# Minibinder variants against a bacterial H-type lectin domain-containing protein

Target sequence: MSFIQTGKVDLRSDDPIETSGGNTSTFTRVTFPSPFPPGSNVVVLPLTQTFNGPETPGIRVHDVTNTGFLIRLNEVYAGATKSDGKHTTETIGWLAATV

Starting binder: SNWESKPDAFLEFLKRMAREMGNEGLAQSFDRFYQEMKKNGMPDKHKMVQLRKMQRILEIQAQ

The predicted pose of the binder on its target:
Amino acid sequence: MSFIQTGKVDLRSDDPIETSGGNTSTFTRVTFPSPFPPGSNVVVLPLTQTFNGPETPGIRVHDVTNTGFLIRLNEVYAGATKSDGKHTTETIGWLAATV
Amino acid sequence: SNWESKPDAFLEFLKRMAREMGNEGLAQSFDRFYQEMKKNGMPDKHKMVQLRKMQRILEIQAQ
Repeated sequence: MSFIQTGKVDLRSDDPIETSGGNTSTFTRVTFPSPFPPGSNVVVLPLTQTFNGPETPGIRVHDVTNTGFLIRLNEVYAGATKSDGKHTTETIGWLAATV
Repeated sequence: SNWESKPDAFLEFLKRMAREMGNEGLAQSFDRFYQEMKKNGMPDKHKMVQLRKMQRILEIQAQ
């Protein structure tokens, strides 16, 4: 049986693009309203719900557990032009499901 | 008929797939996310990007 939770978070980026992993200091933590059962294999699907910049931003998701996940906007390119990593606030919907 | 609403038709297809899998909750979640995108004026091109993500989760859930 698959369990599903949904929500939304407003995110912006004032930080440079991130091209390697390991540093989560710029991420936002999302905590699920109810934890999934311990040991659950959880996938998270972020969906951009607003269009407040010239393109929808790249999104990184990290540290997905039964209790939540980390997320940031990380726009590496804006079309053919390398982004400086900054992006105005967007509303990001998220869906989390066990698999 | 609303032919300029290709993303609308794709959403209805995704909702039908979720329901055929017995997951009404997923179908309703897809609809809520999509209605927010429409309300906020997201261009069809970008709405299609989000809908393709929804399709990927259905494919994963079906495995």

Every structure and outcome here is computed, and none comes from measuring binding.

## Helix 2 and the start of helix 3

What does asparagine in place of Phe30 do in the binder's helix 2?

Prediction: The variant is far inferior by the score, so the starting design remains the incumbent, the best so far. Phe30 only grazes the target's Leu95, yet with asparagine the binder cannot be placed reliably. That faint contact explains little; the ring may instead support the binder's own fold.

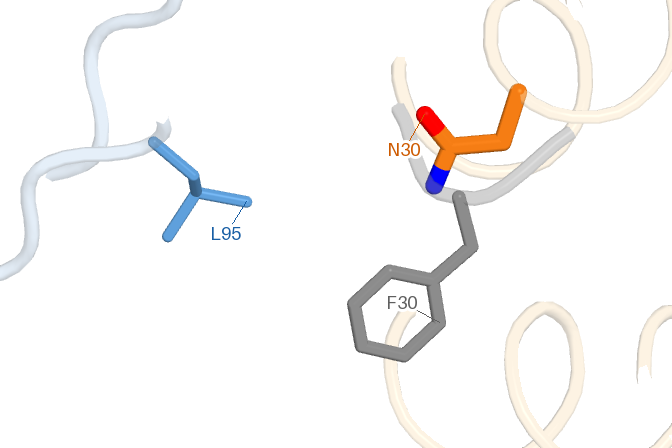
Asparagine (orange) in place of Phe30 (gray), overlaid on the earlier pose, with the target's Leu95 in blue. Throughout, dashed lines are the polar contacts of just the one model drawn; the text follows the consensus of the predictions, so the two can differ.

How does alanine in place of Ser29, one position earlier, fare?

Prediction: Predicted affinity rises, and this variant becomes the incumbent. Both side chains merely brush the target's Thr6 and Leu95, so contacts do not explain the gain. Alanine favors helices more than serine does and may steady helix 2.

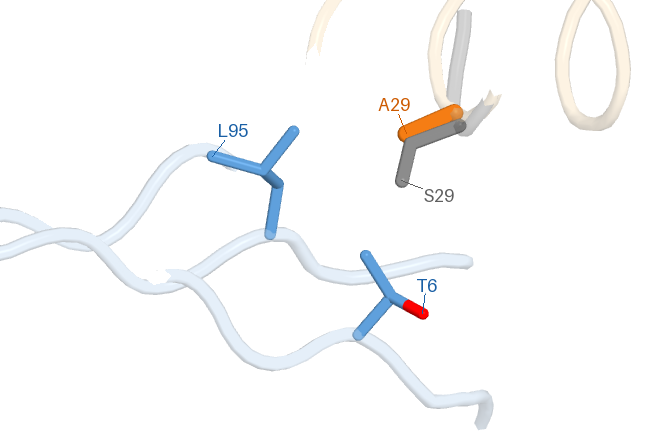
Alanine in place of Ser29, near the target's Thr6 and Leu95.

What follows from leucine in place of His46, in the binder's helix 3?

Prediction: The predicted effect is strongly negative, and His46 stays. Histidine rests against the target's loop residues Phe51, Glu55 and Thr56, whereas leucine keeps Phe51 and Thr56 but loses Glu55. A polar ring probably suits this partly acidic patch better than a hydrocarbon does.

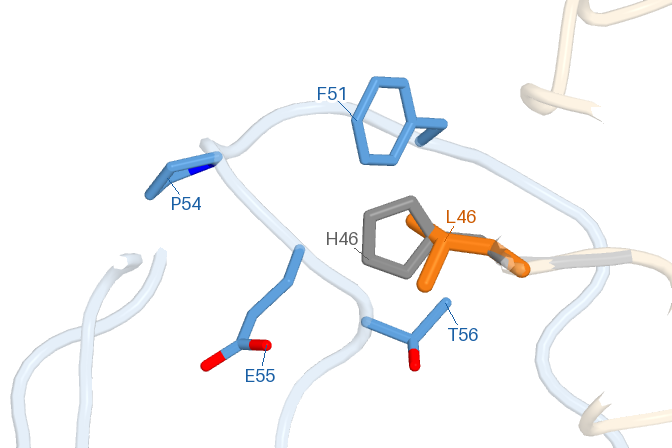
Leucine in place of His46, with the target's Phe51, Glu55 and Thr56.

## Around the target's Gln49

What happens with proline in place of Phe33, in helix 2?

Prediction: The mutation is predicted to weaken binding and is dropped. Phenylalanine spans the target's Thr6, Leu47, Gln49, Gly93, Trp94 and Leu95, while proline reaches only Leu47 and Gln49. The binder's Phe30 settles against the target's Leu95, apparently without making up the loss. Proline may also strain the helix.

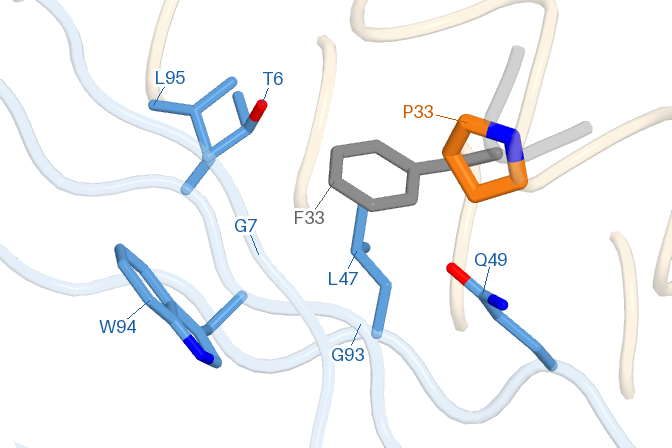
Proline in place of Phe33, with the target's Leu47, Gln49, Trp94 and Leu95.

A turn further along, what does phenylalanine in place of Glu36 do?

Prediction: Predicted affinity falls sharply, leaving the incumbent unchanged. Glutamate lies against the target's Gln49, but the variant yields no dependable model of the complex. A bulky aromatic ring may fit poorly beside this polar loop residue.

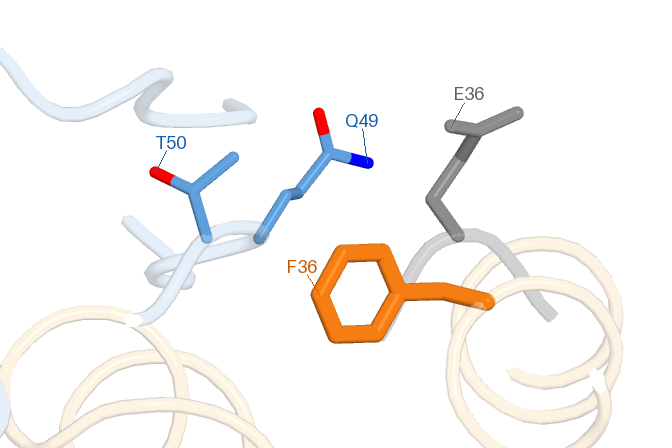
Phenylalanine in place of Glu36, overlaid on the earlier pose beside the target's Gln49 and Thr50.

And isoleucine in place of the binder's neighboring Met37?

Prediction: By the score this variant is far inferior, so methionine stays. Met37 makes only glancing contact with the target's Leu47, Thr48 and Gln49, and the variant's placement is uncertain, so contacts offer little explanation. Isoleucine branches near the backbone and may not fit where flexible methionine does.

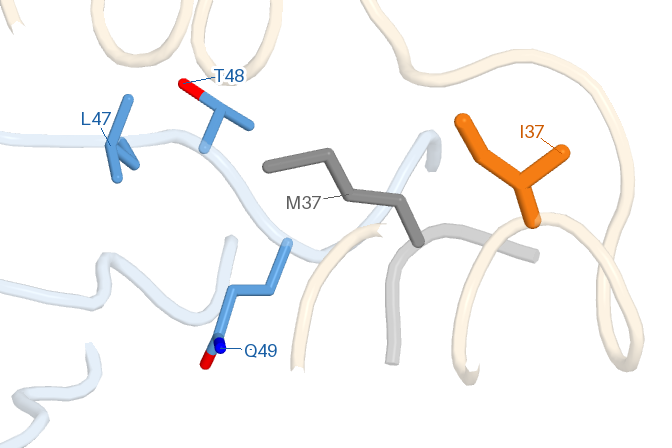
Isoleucine in place of Met37, overlaid on the earlier pose near the target's Leu47, Thr48 and Gln49.

## Across the target's strands

What comes of leucine in place of Gln61, near the end of helix 3?

Prediction: The predicted effect is positive, and Leu61 joins Ala29 in the incumbent. Glutamine hydrogen-bonds to the target's Ser2 and the backbone of its Thr98. Leucine trades those bonds for contact with the target's Ala97. Nonpolar packing may be worth more here than hydrogen bonds that compete with water.

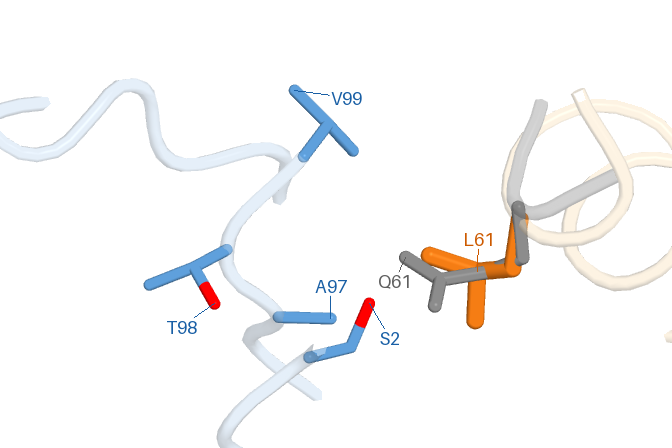
Leucine in place of Gln61, with the target's Ser2, Ala97 and Thr98.

Back in helix 2, how does methionine in place of Phe33 compare?

Prediction: It is predicted to weaken binding greatly and is not kept. The ring covers a broad patch including the target's Leu47, Trp94 and Leu95; with methionine, no trustworthy bound arrangement emerges. Hydrophobicity alone seems insufficient, suggesting that the ring's flat, rigid shape matters.

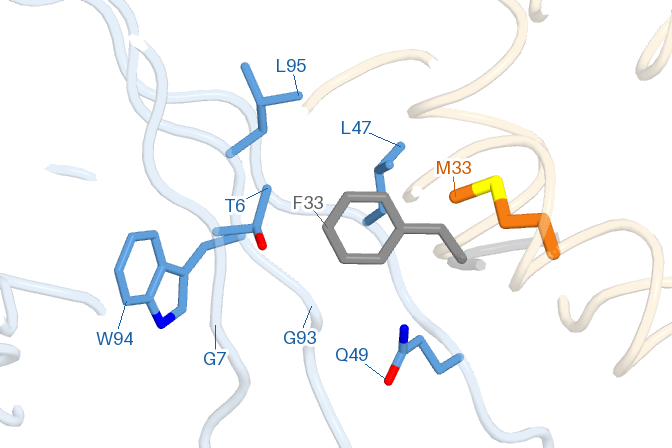
Methionine in place of Phe33, overlaid on the earlier pose by the target's Leu47, Trp94 and Leu95.

What about threonine in place of Phe33?

Prediction: Predicted affinity falls steeply, and the incumbent stands. Of the ring's target partners, threonine retains only Leu47 and Gln49. The binder's Arg32 also loses a hydrogen bond to the target's Thr6, and its Leu61 leaves the target's Ala97. Together, the substitutions at position 33 point to a need for a broad aromatic face.

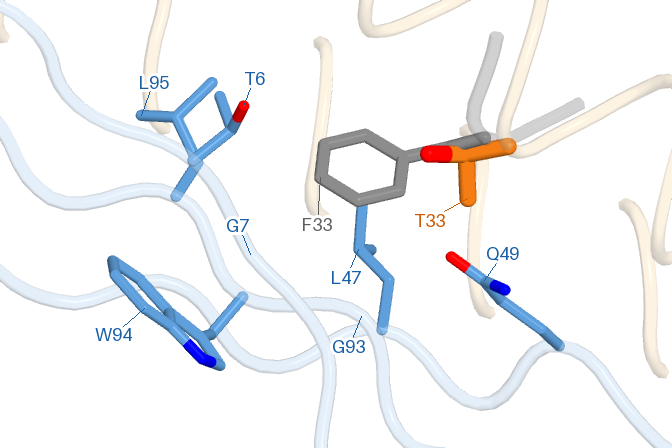
Threonine in place of Phe33, with the target's Thr6, Leu47, Gln49 and Leu95.

What is the effect of serine in place of Gln50, in helix 3?

Prediction: A large negative effect is predicted, so Gln50 remains. Glutamine lies against the target's Leu47 and Thr48 and hydrogen-bonds to the latter's backbone. The variant cannot be positioned with confidence, but serine is probably too short to reach that strand.

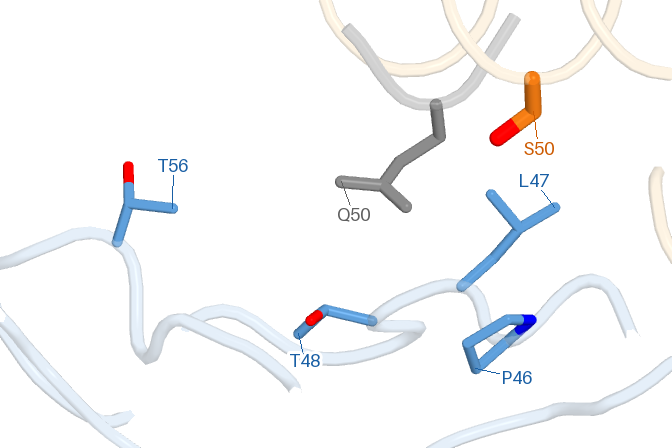
Serine in place of Gln50, with the target's Pro46, Leu47 and Thr48.

Further along that helix, what does phenylalanine in place of Ile57 do?

Prediction: This mutation is predicted to strengthen binding and is carried forward. Isoleucine touches the target's Val43 and Leu45; phenylalanine keeps both and adds Val44, Leu95 and Ala97. The binder's Phe30 and Ile60 also gain contact with the target's Leu95 and Val43, respectively. The larger ring appears to cover these hydrophobic strands more fully.

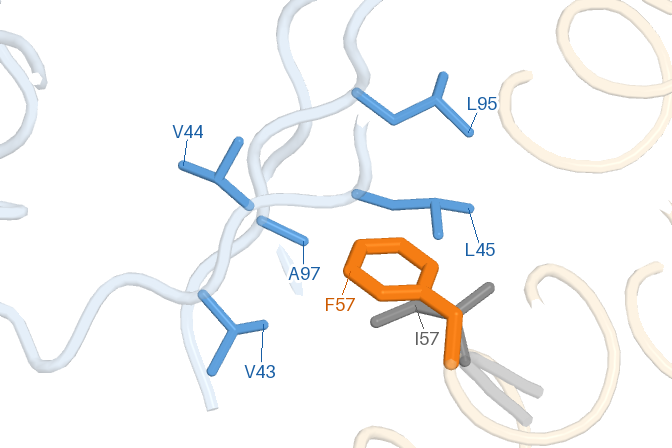
Phenylalanine in place of Ile57, with the target's Val43, Val44, Leu45, Leu95 and Ala97.

## Beside the target's Ile4 and Gln49

How does glutamate in place of Gly25, early in helix 2, fare?

Prediction: Predicted affinity is about the same, and the incumbent keeps glycine. Glutamate rests on the target's Ile4, which glycine scarcely reaches, while the binder's Phe57 loses contact with the target's Val44. The gain and loss may offset each other.

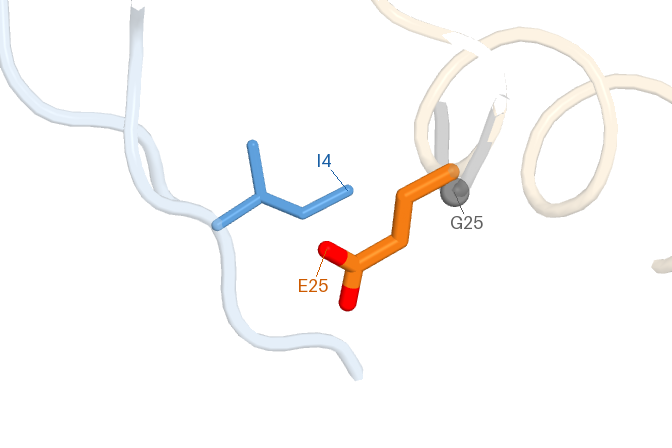
Glutamate in place of Gly25, beside the target's Ile4.

What happens when the binder has both glycine in place of Ser5 and threonine in place of Glu36?

Prediction: The variant is superior by the score, and both mutations enter the incumbent. Position 5, in a binder loop, has no lasting target contact before or after. Thr36 lies against the target's Gln49, as glutamate does, and the binder's Asn23 gains a hydrogen bond to the backbone of the target's Ser2. Neither mutation is tested alone, so neither can take the credit.

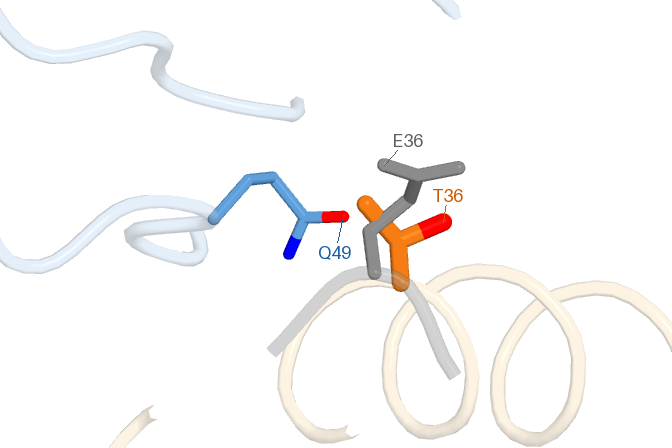
Threonine in place of Glu36, beside the target's Gln49.

What does arginine in place of the binder's Gly25 do?

Prediction: The predicted effect is roughly neutral, so glycine stays. Where glycine only skims the target's Ile4, arginine hydrogen-bonds to its backbone, and the binder's Leu26 also meets it. However, the bond from the binder's Asn23 to the target's Ser2 disappears. Position 25 seems to tolerate either charge without benefiting.

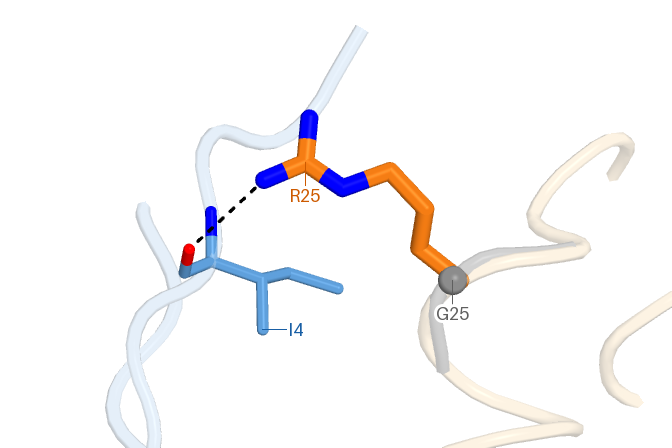
Arginine in place of Gly25, beside the target's Ile4.

## Along helix 3

What results from leucine in place of His46 together with valine in place of Phe57?

Prediction: Predicted affinity falls a long way, and neither mutation is kept. Leucine loses the target's Glu55, and valine touches only Leu45 of the target patch under the ring. The binder's Asn23 and Met42 lose the target's Ser2 and Thr56, respectively, while its Met37 shifts from the target's Leu47 to Gln49. Leu46 alone is very unfavorable in an earlier variant; valine's smaller surface probably adds to the cost.

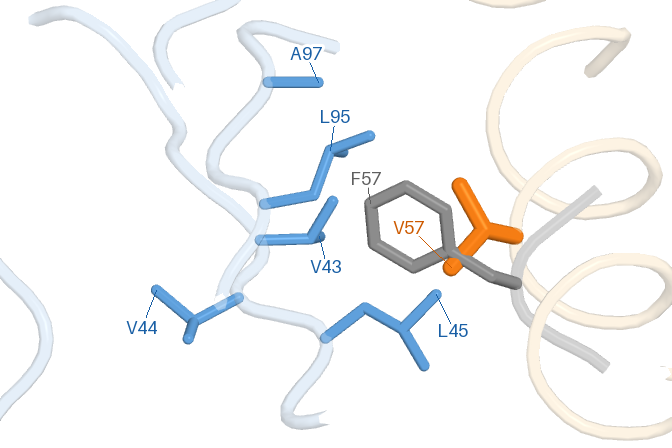
Valine in place of Phe57, with the target's Val43, Leu45, Leu95 and Ala97.

And isoleucine in place of both His46 and Phe57?

Prediction: The pair is inferior by the score, and the incumbent holds. Ile46 keeps only the target's Phe51, and Ile57 only the target's Val43 and Leu45. The binder's Asn23, Met37 and Met42 change as in the previous variant. Its Leu26 gains the target's Ile4, and its Phe33 backbone hydrogen-bonds to the target's Gln49, apparently without compensating. Ile57 reverses an earlier gain, so Ile46's share of the loss is unclear.

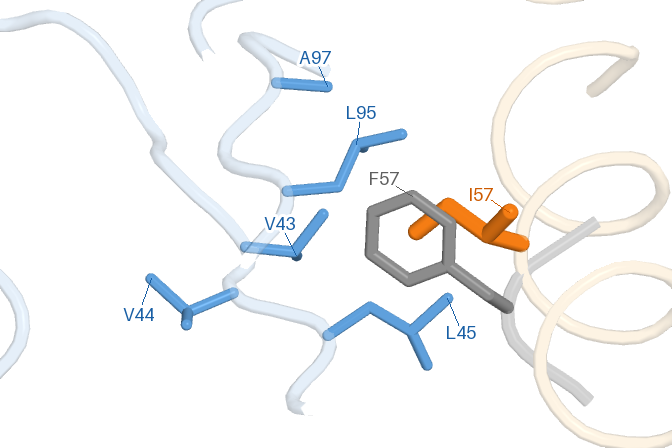
Isoleucine in place of Phe57, with the target's Val43, Leu45, Leu95 and Ala97.

## The whole interface

The best design carries Gly5, Ala29, Thr36, Phe57 and Leu61. It is far superior to the start by the score, and its interface is predicted with confidence.

Final binder: SNWEGKPDAFLEFLKRMAREMGNEGLAQAFDRFYQTMKKNGMPDKHKMVQLRKMQRFLEILAQ

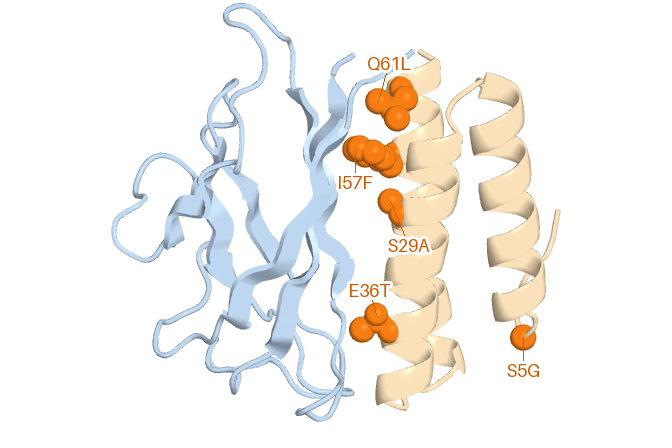
The final complex, with the target pale blue, the binder pale orange and side chains that differ from the start as orange spheres.

The predictions favor aromatic rings on the target's strands: binder Phe33 over the target's Leu47, Trp94 and Leu95, and binder Phe57 over its Val43, Leu45 and Ala97. Leucine at binder position 61 extends this nonpolar surface. Polar residues are preferred at other binder positions, with Gln50 reaching the backbone of the target's Thr48 and His46 meeting the target's loop around Glu55.

In helix 2, the predictions favor Ala29, Phe30 and Met37 despite their modest contacts. Thr36 is supported only in combination with Gly5, and charge at position 25 brings no clear benefit. They argue against removing the binder's rings at 30, 33 or 57, shortening Gln50, putting leucine at 46, placing a bulky aromatic at 36, or branching the side chain near the backbone at 37.